# Nanobody recognition of ubiquitin-related modifier 1

A helical asparagine, approached by both CDR1 and CDR3 of the starting nanobody, marks this site on ubiquitin-related modifier 1 from Dekkera bruxellensis. All structures and binding effects described here are model predictions, and experiments might show something different.

Target sequence: MAGGINVDVEFLGGLDSIFGGLTKAKCIVTRKDNNVPTMRDLLAYIVQNILVDREKDLCVFMQEENVRPGILVLINDTDWELEGELNYKLNNDDLISFTSTLHGG

Starting nanobody: QVQLQESGGGLVQPGGSLRLSCTASESISSLYYVGWYRQISGKERELVARINNVGGVTDYSDSVKGRFTITRDNTKNTVYLQMNSLKRGDTAVYYCNALKIVDETPDIIWGQGTQVTVSS

In silico complex, binder last:
């Protein structure tokens, strides 16, 4: 419905470096059609609003419309594969963490 | 609440130039990003140019690279879009846009828009 869905996002494993040094963001996600926003909508929100250098760093976070394969996605501490991945419908106060597992060093 | 006010839109011939201005009600340097989107009639808003204040990264859409330049003047709390070599396809409403992060929460701000019309 109106007002959007509030989710808490974490950027771990060095991902904060492409997101302005933010390790946490309290995102308010909406859809124009007023349907319940999904994980796909959250990814679009993050790329559009929080990613600092899209030309250089989009490929660090995304592969086409999905997350890059080396990124672990947890929804409330559960691997998103068990929750429906891109089609997961967001709930208020969800904790969504993105962790890069393949960064150098 | 941050407020954004645009100016500088108008009618111009193909090949001409315009400079848009956007003045913020608070310091431009305190915003996460500030820039310009446009809405071409019948299409969704699209990025034109943006300055990310973290690291000073500028981002341009491919359709305007080499023709448009975004700059800022922090002393006037103003960001400018210099638009050169304008084409009929650049006709749109141009919106100033910014993001301010307050207590880990992004707050997205839009101006009211200014019309740019490229016509002979």
């Amino acid at each position: 419905m109106a007002g959007g869905i509030n989710v808490d996002v974490e950027f771990l494993g060095g991902l904060d470096s492409i997101f302005g040094g933010l390790t946490k963001a309290k995102c308010i996600v909406t859809r124009k059609d007023n349907n319940v926003p999904t994980m796909r909508d959250l990814l679009a929100y993050i790329v559009q609003n929080i990613l600092v250098d899209r030309e250089k760093d989009l490929c660090v976070f995304m592969q086409e419309e999905n997350v890059r394969p080396g990124i672990l996605v947890l929804i409330n501490d559960t691997d998103w594969e068990l929750e429906g991945e891109l089609n997961y419908k967001l709930n208020n106060d969800d904790l969504i963490s993105f962790t890069s597992t393949l960064h150098g060093g | 609440q941050v407020q954004l006010q645009e100016s500088g839109g108008g009618l111009v011939q193909p090949g001409g130039s315009l400079r848009l201005s956007c003045t913020a009600s608070e310091s431009i340097s305190s915003l996460y990003y500030v820039g310009w989107y446009r809405q071409i009639s019948g299409k969704e808003r699209e990025l034109v140019a943006r300055i990310n204040n973290v690291g000073g990264v500028t981002d341009y859409s491919d359709s305007v690279k080499g023709r448009f330049t975004i700059t800022r003047d922090n002393t006037k709390n103003t960001v400018y879009l210099q638009m050169n070599s304008l084409k009929r396809g650049d006709t749109a409403v141009y919106y100033c846009n910014a993001l301010k992060i307050v207590d880990e929460t992004p707050d997205i701000i839009w101006g009211q828009g200014t019309q740019v019309t490229v016509s002979s």

Numbering runs sequentially along each chain, with no antibody scheme, which makes that asparagine Asn49. A script chooses the mutations, and each variant is built on and compared with the baseline, the best design so far.

## CDR2 at Gly20 and CDR3 at Asn49 of the target

V54F, in CDR2, underperforms the starting design in silico. The binder's Val54 rests against target Gly20, whereas phenylalanine gives up that contact and only grazes target Val52. The ring may be too large to settle where valine does.

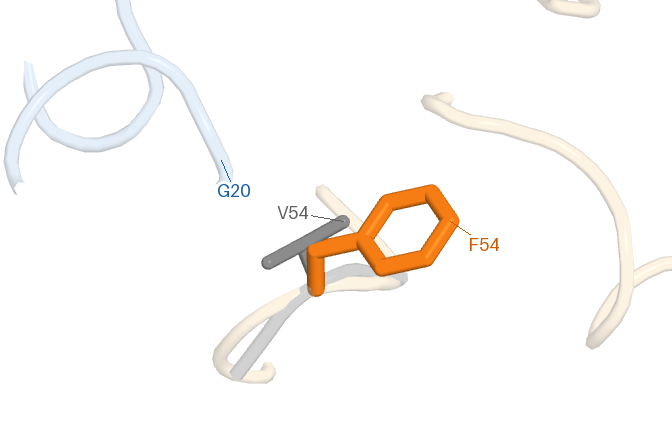
V54F beside target Gly20, with the old side chain in gray, the new one in orange and the target in blue. These views use one predicted model apiece and draw its polar contacts as dashes; the description keeps to bonds found in a majority of the models.

The CDR3 mutation L99N outperforms the starting design in silico and becomes the baseline. Leucine packs against target Asn49, while asparagine hydrogen bonds to its backbone, suggesting that a polar partner suits this spot better. Nearby, the binder's Pro106 gains contact with target Tyr45 and Ile50, and its Ile101 draws away from target Leu22.

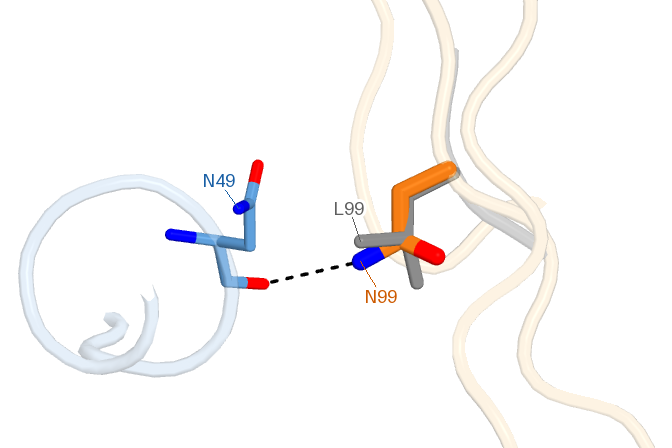
L99N shown with target Asn49.

## The CDRs around target Ile50, Leu51 and Val52

Combining Y32Q in CDR1 with E104Y and P106L in CDR3 gives a variant that underperforms by a wide margin in silico. No reliable bound arrangement is predicted. In the baseline, Tyr32 hydrogen bonds to the target backbone at Phe19, Gly20 and Ile50, Glu104 lies along the target strand at Lys24 and Lys26, and Pro106 meets target Tyr45 and Ile50. All are changed at once, so the loss cannot be assigned to any one.

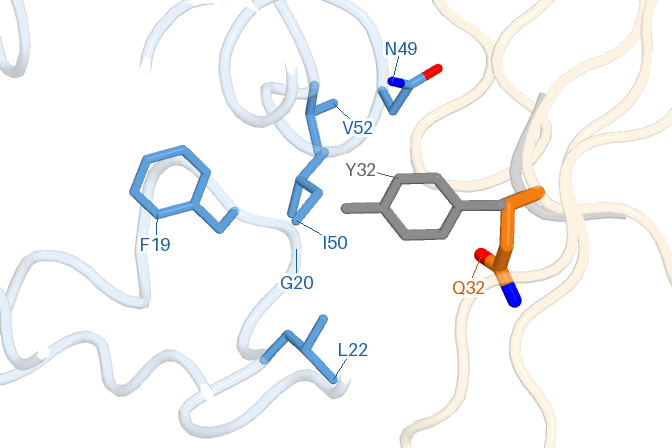
Y32Q among target Phe19, Gly20, Leu22, Asn49, Ile50 and Val52.

With N52F in CDR2, the nanobody outperforms the baseline in silico, and the mutation is kept. The binder's Asn52 touches target Val52 and hydrogen bonds to its backbone. Phenylalanine forfeits that bond but lies against both Leu51 and Val52 of the target. Covering these hydrophobic residues appears to be worth more, even though the binder's Val54 loses packing with target Val52, as does its Ile108 with target Asn49.

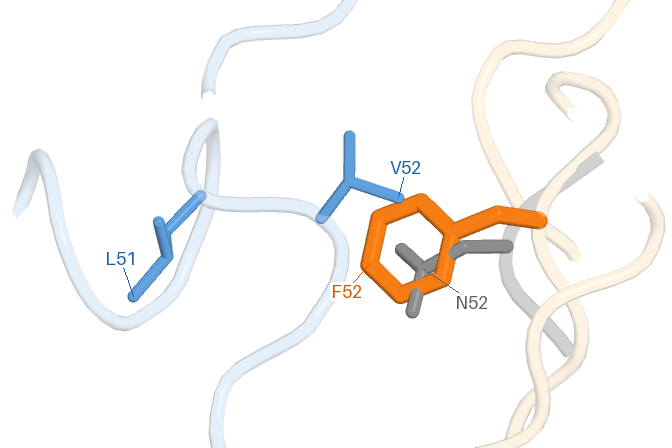
N52F next to target Leu51 and Val52.

A leucine in each CDR, through Y32L, F52L and I101L, makes the design strongly underperform in silico. The nanobody can no longer be placed on the target with confidence. Leucine lacks both the hydrogen-bonding hydroxyl of the binder's Tyr32 and the broad ring of its Phe52. Those losses seem likelier causes than the change at Ile101, which only brushes target Leu22, but the variant does not separate them.

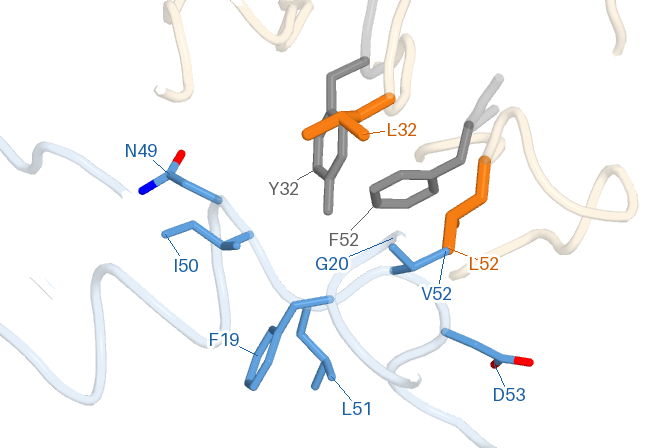
Y32L and F52L with target Phe19, Gly20 and the stretch from Asn49 to Asp53.

I108V, which shortens a CDR3 side chain by one carbon, underperforms in silico. Both isoleucine and valine make only glancing contact with target Asn49, so the local contacts do not explain the result. Elsewhere, the binder's Tyr32 loses its hydrogen bond to the backbone of target Gly20.

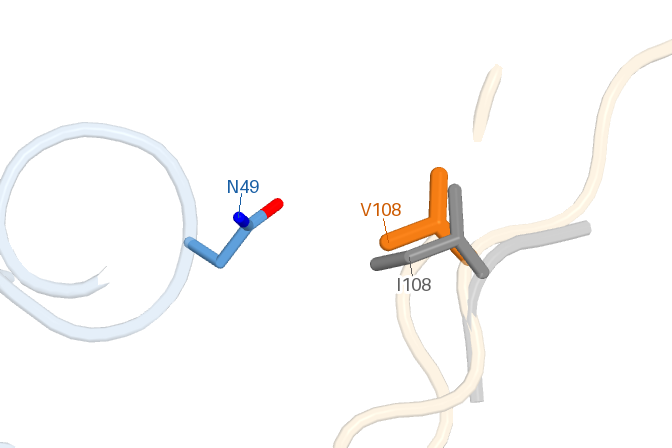
I108V near target Asn49.

The variant carrying V34M in CDR1, F52N in CDR2 and T105Y in CDR3 underperforms heavily in silico. Its modelled complex is too uncertain to read. In the baseline, Val34 has no steady contact with the target, Phe52 covers target Leu51 and Val52, and Thr105 leans on target Lys26. F52N undoes an earlier gain, though the added bulk at either of the other positions could also contribute.

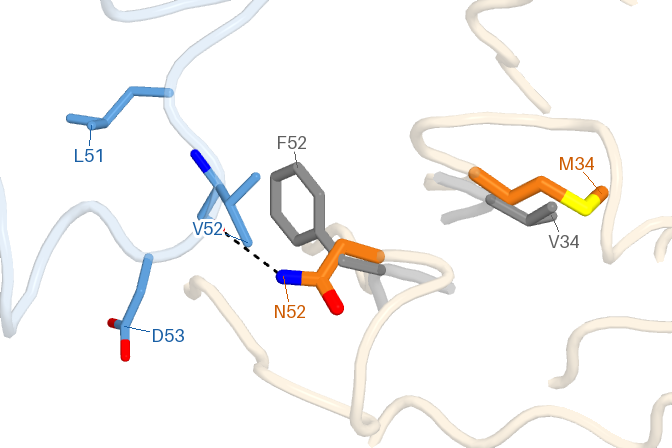
F52N and V34M, drawn with target Leu51, Val52 and Asp53.

## CDR3 along the target strand

P106G alone, in CDR3, greatly underperforms the baseline in silico. Proline sits against target Tyr45 and Ile50, and with glycine no dependable binding mode emerges. Glycine removes the hydrophobic ring and frees a backbone that proline restrains, so lost packing and a looser loop are both plausible causes.

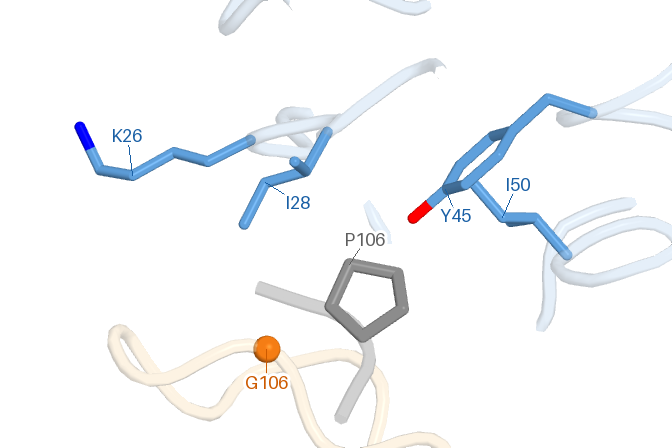
P106G laid onto the earlier design's pose, with target Lys26, Ile28, Tyr45 and Ile50.

Together, the CDR3 mutations E104Y, P106V and D107T outperform the baseline in silico, and all are carried forward. Tyr104 keeps the glutamate's packing against target Lys24 and its main-chain hydrogen bond with target Lys26. Val106 trades proline's packing for its own main-chain bond with Lys26, while position 107 has no steady contact before or after. Valine has the backbone NH that proline lacks and favors extended conformations, so better pairing with the strand is a reasonable explanation, although no mutation is isolated here.

Elsewhere, the binder's Ile108 regains packing with target Asn49, its Thr105 leaves target Lys26, and its Tyr32 loses the bond to target Gly20.

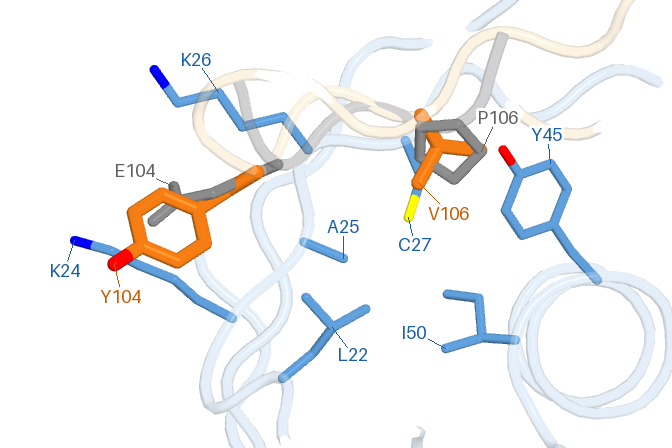
P106V and E104Y with target Leu22, Lys24 to Cys27, Tyr45 and Ile50.

## CDR1 between target Phe19 and Ile50

Y32M in CDR1, F52I in CDR2 and the CDR3 reversion Y104E jointly underperform by a large margin in silico. Met32 touches target Ile50 and Val52, but lacks tyrosine's bonds to the backbone of Phe19 and Ile50 and its packing against Gly20 and Leu22. Ile52 reaches target Val52 but not Leu51, and the binder's Val57 also loses Val52. Glu104 makes the same contacts as tyrosine, and Val106 gains packing with target Tyr45 and Ile50, so the contacts point toward positions 32 and 52.

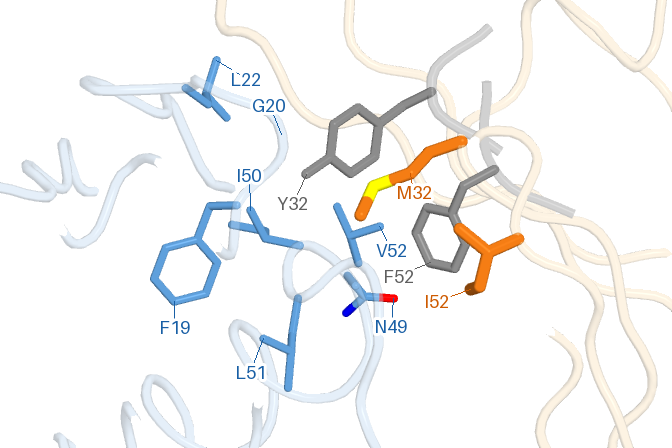
Y32M and F52I with target Phe19, Gly20, Leu22 and Asn49 to Val52.

On its own, Y32V in CDR1 underperforms sharply in silico. Tyrosine spans from the target's Phe19 loop to Ile50, whereas valine holds no steady contact at all. New packing between the binder's Tyr104 and target Leu22 does not make up for it. This variant isolates position 32 and suggests that tyrosine's reach, ring and hydroxyl are what suit it to the site.

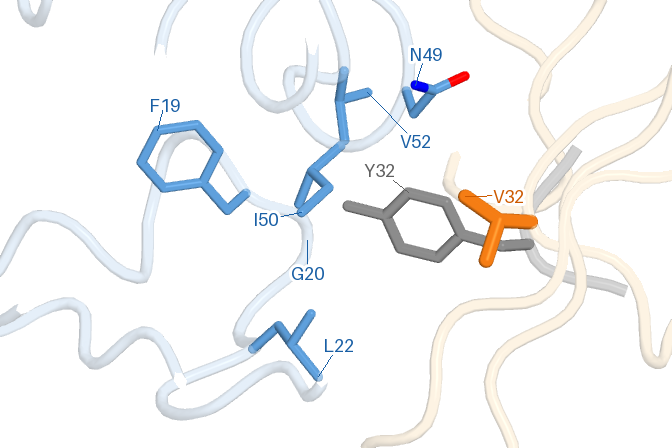
Y32V facing target Phe19, Gly20, Leu22, Asn49, Ile50 and Val52.

## CDR2 and CDR3 on the target helix and its flanks

In CDR3, V106L underperforms the baseline in silico. Leucine retains the main-chain bond with target Lys26 and adds packing against target Ala25, Tyr45 and Ile50. The binder's Thr105 returns to Lys26, while its Ile108 loses target Asn49. Extra contact thus brings no predicted benefit, perhaps because the longer side chain shifts the loop.

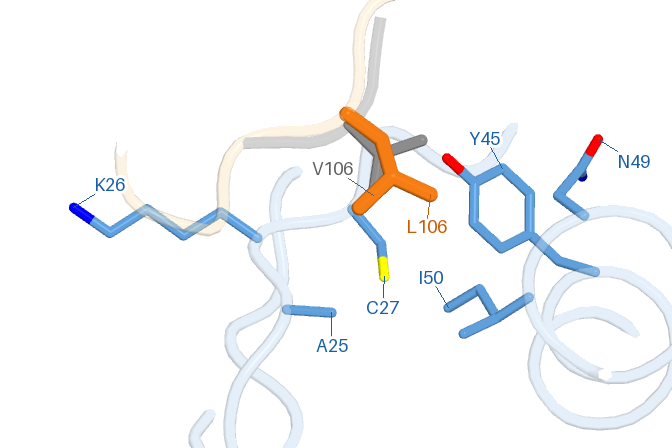
V106L among target Ala25, Lys26, Cys27, Tyr45, Asn49 and Ile50.

Reverting CDR2 with F52N alone produces a variant that underperforms in silico. Asparagine still touches target Val52 but loses Leu51, and the binder's Val57 slips off Val52. The binder's Tyr33 moves its hydrogen bonding from target Asn49 to the backbone of Leu51 and Val52, and its Ile108 gains target Tyr45. The result agrees with N52F in suggesting that this patch prefers hydrophobic cover.

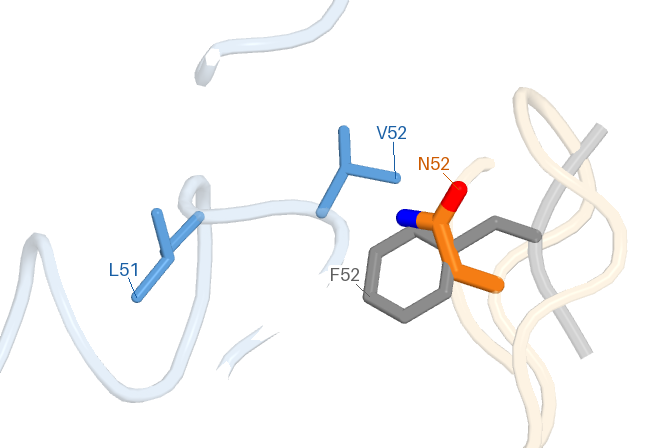
F52N alongside target Leu51 and Val52.

The CDR3 variant I108S underperforms in silico. Isoleucine packs against target Asn49, while the small, polar serine finds no lasting contact. The binder's Tyr33 also loses its packing and hydrogen bond with Asn49, although its Asn99 gains a bond there. Isoleucine may help organize the side chains around this target residue.

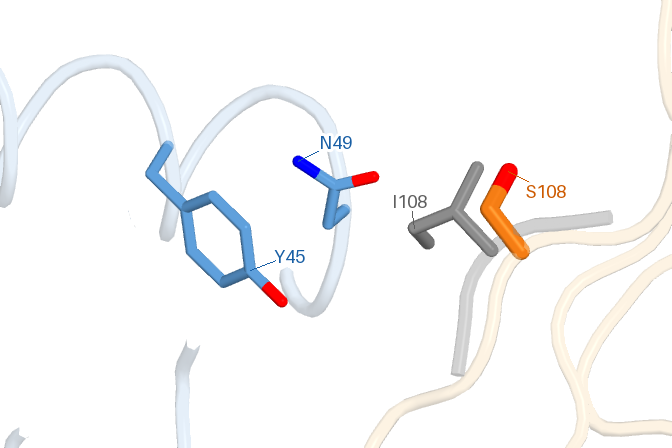
I108S with target Tyr45 and Asn49.

Enlarging side chains with V54L in CDR2 and Y104W and V106Y in CDR3 leaves the design underperforming severely in silico. The prediction yields no trustworthy complex. In the baseline, Val54 meets target Gly20, and Tyr104 and Val106 pair with the backbone of target Lys26. Crowding would fit the results for V54F and V106L, but the share of each mutation is unknown.

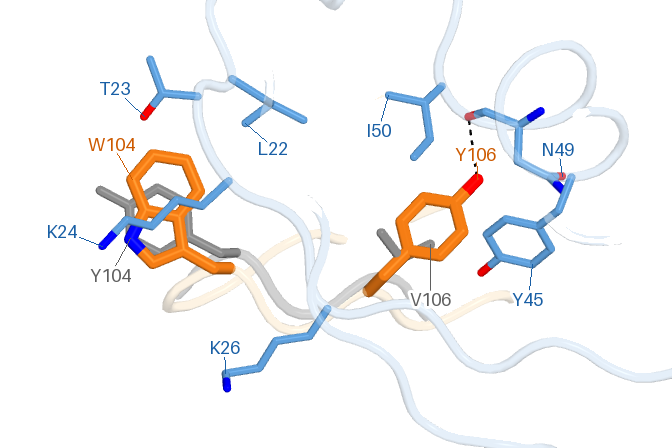
V106Y and Y104W with target Leu22, Thr23, Lys24, Lys26, Tyr45, Asn49 and Ile50.

F52M, in CDR2, roughly matches the baseline in silico, and phenylalanine stays. Methionine packs against target Val52 without the contact to Leu51. Asparagine has that same limited contact yet underperforms, so hydrophobic character may matter more here than reaching Leu51.

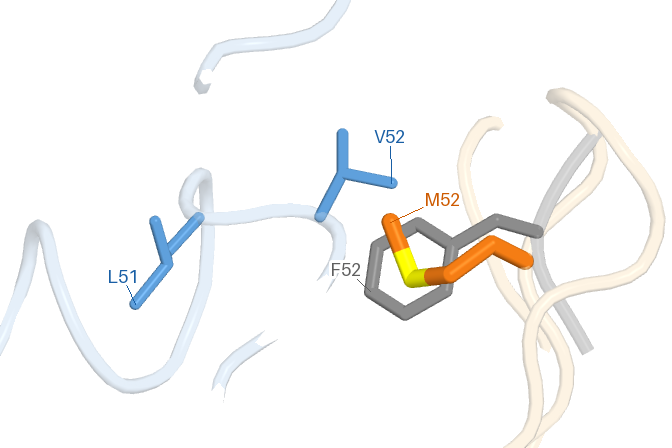
F52M beside target Leu51 and Val52.

## The whole interface

The best design carries N52F, L99N, E104Y, P106V and D107T. It far outperforms the starting nanobody in silico, and its interface is predicted with confidence.

Final nanobody: QVQLQESGGGLVQPGGSLRLSCTASESISSLYYVGWYRQISGKERELVARIFNVGGVTDYSDSVKGRFTITRDNTKNTVYLQMNSLKRGDTAVYYCNANKIVDYTVTIIWGQGTQVTVSS

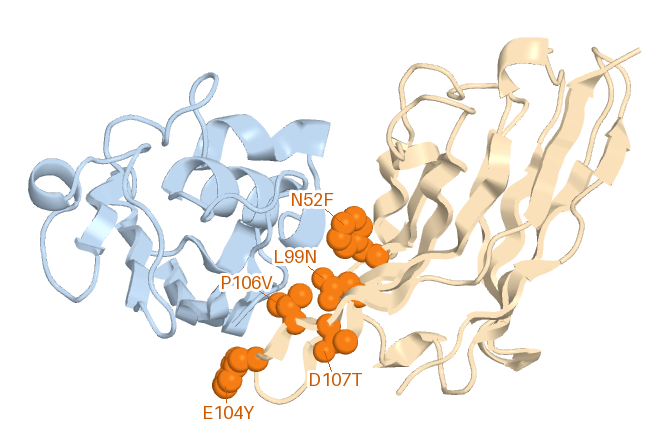
The final complex, with the target in pale blue, the binder in pale orange and side chains that differ from the start as orange spheres.

The predictions favor a tyrosine at binder position 32, hydrogen bonded to the target backbone at Phe19 and Ile50, and a sizeable hydrophobic residue at position 52, either phenylalanine or methionine, against target Val52. Around target Asn49, they prefer asparagine to leucine at position 99 and isoleucine to valine or serine at 108. Along the target strand, they favor main-chain pairing with Lys26 from positions 104 and 106, with Tyr104, Val106 and Thr107 supported as a set.

The binder also retains hydrogen bonds from Tyr33 to target Asn49 and from Arg50 to the backbone of target Gln48. Its Glu44, Asp59 and Lys65 form salt bridges with target Lys32, Arg54 and Glu55, respectively. No variant tests these binder positions.

The predictions argue most strongly against shrinking the binder's Tyr32 to valine or placing glycine at 106. They also disfavor asparagine at 52, a smaller residue at 108, and added bulk at 54 or 106, even where the larger side chain touches more of the target.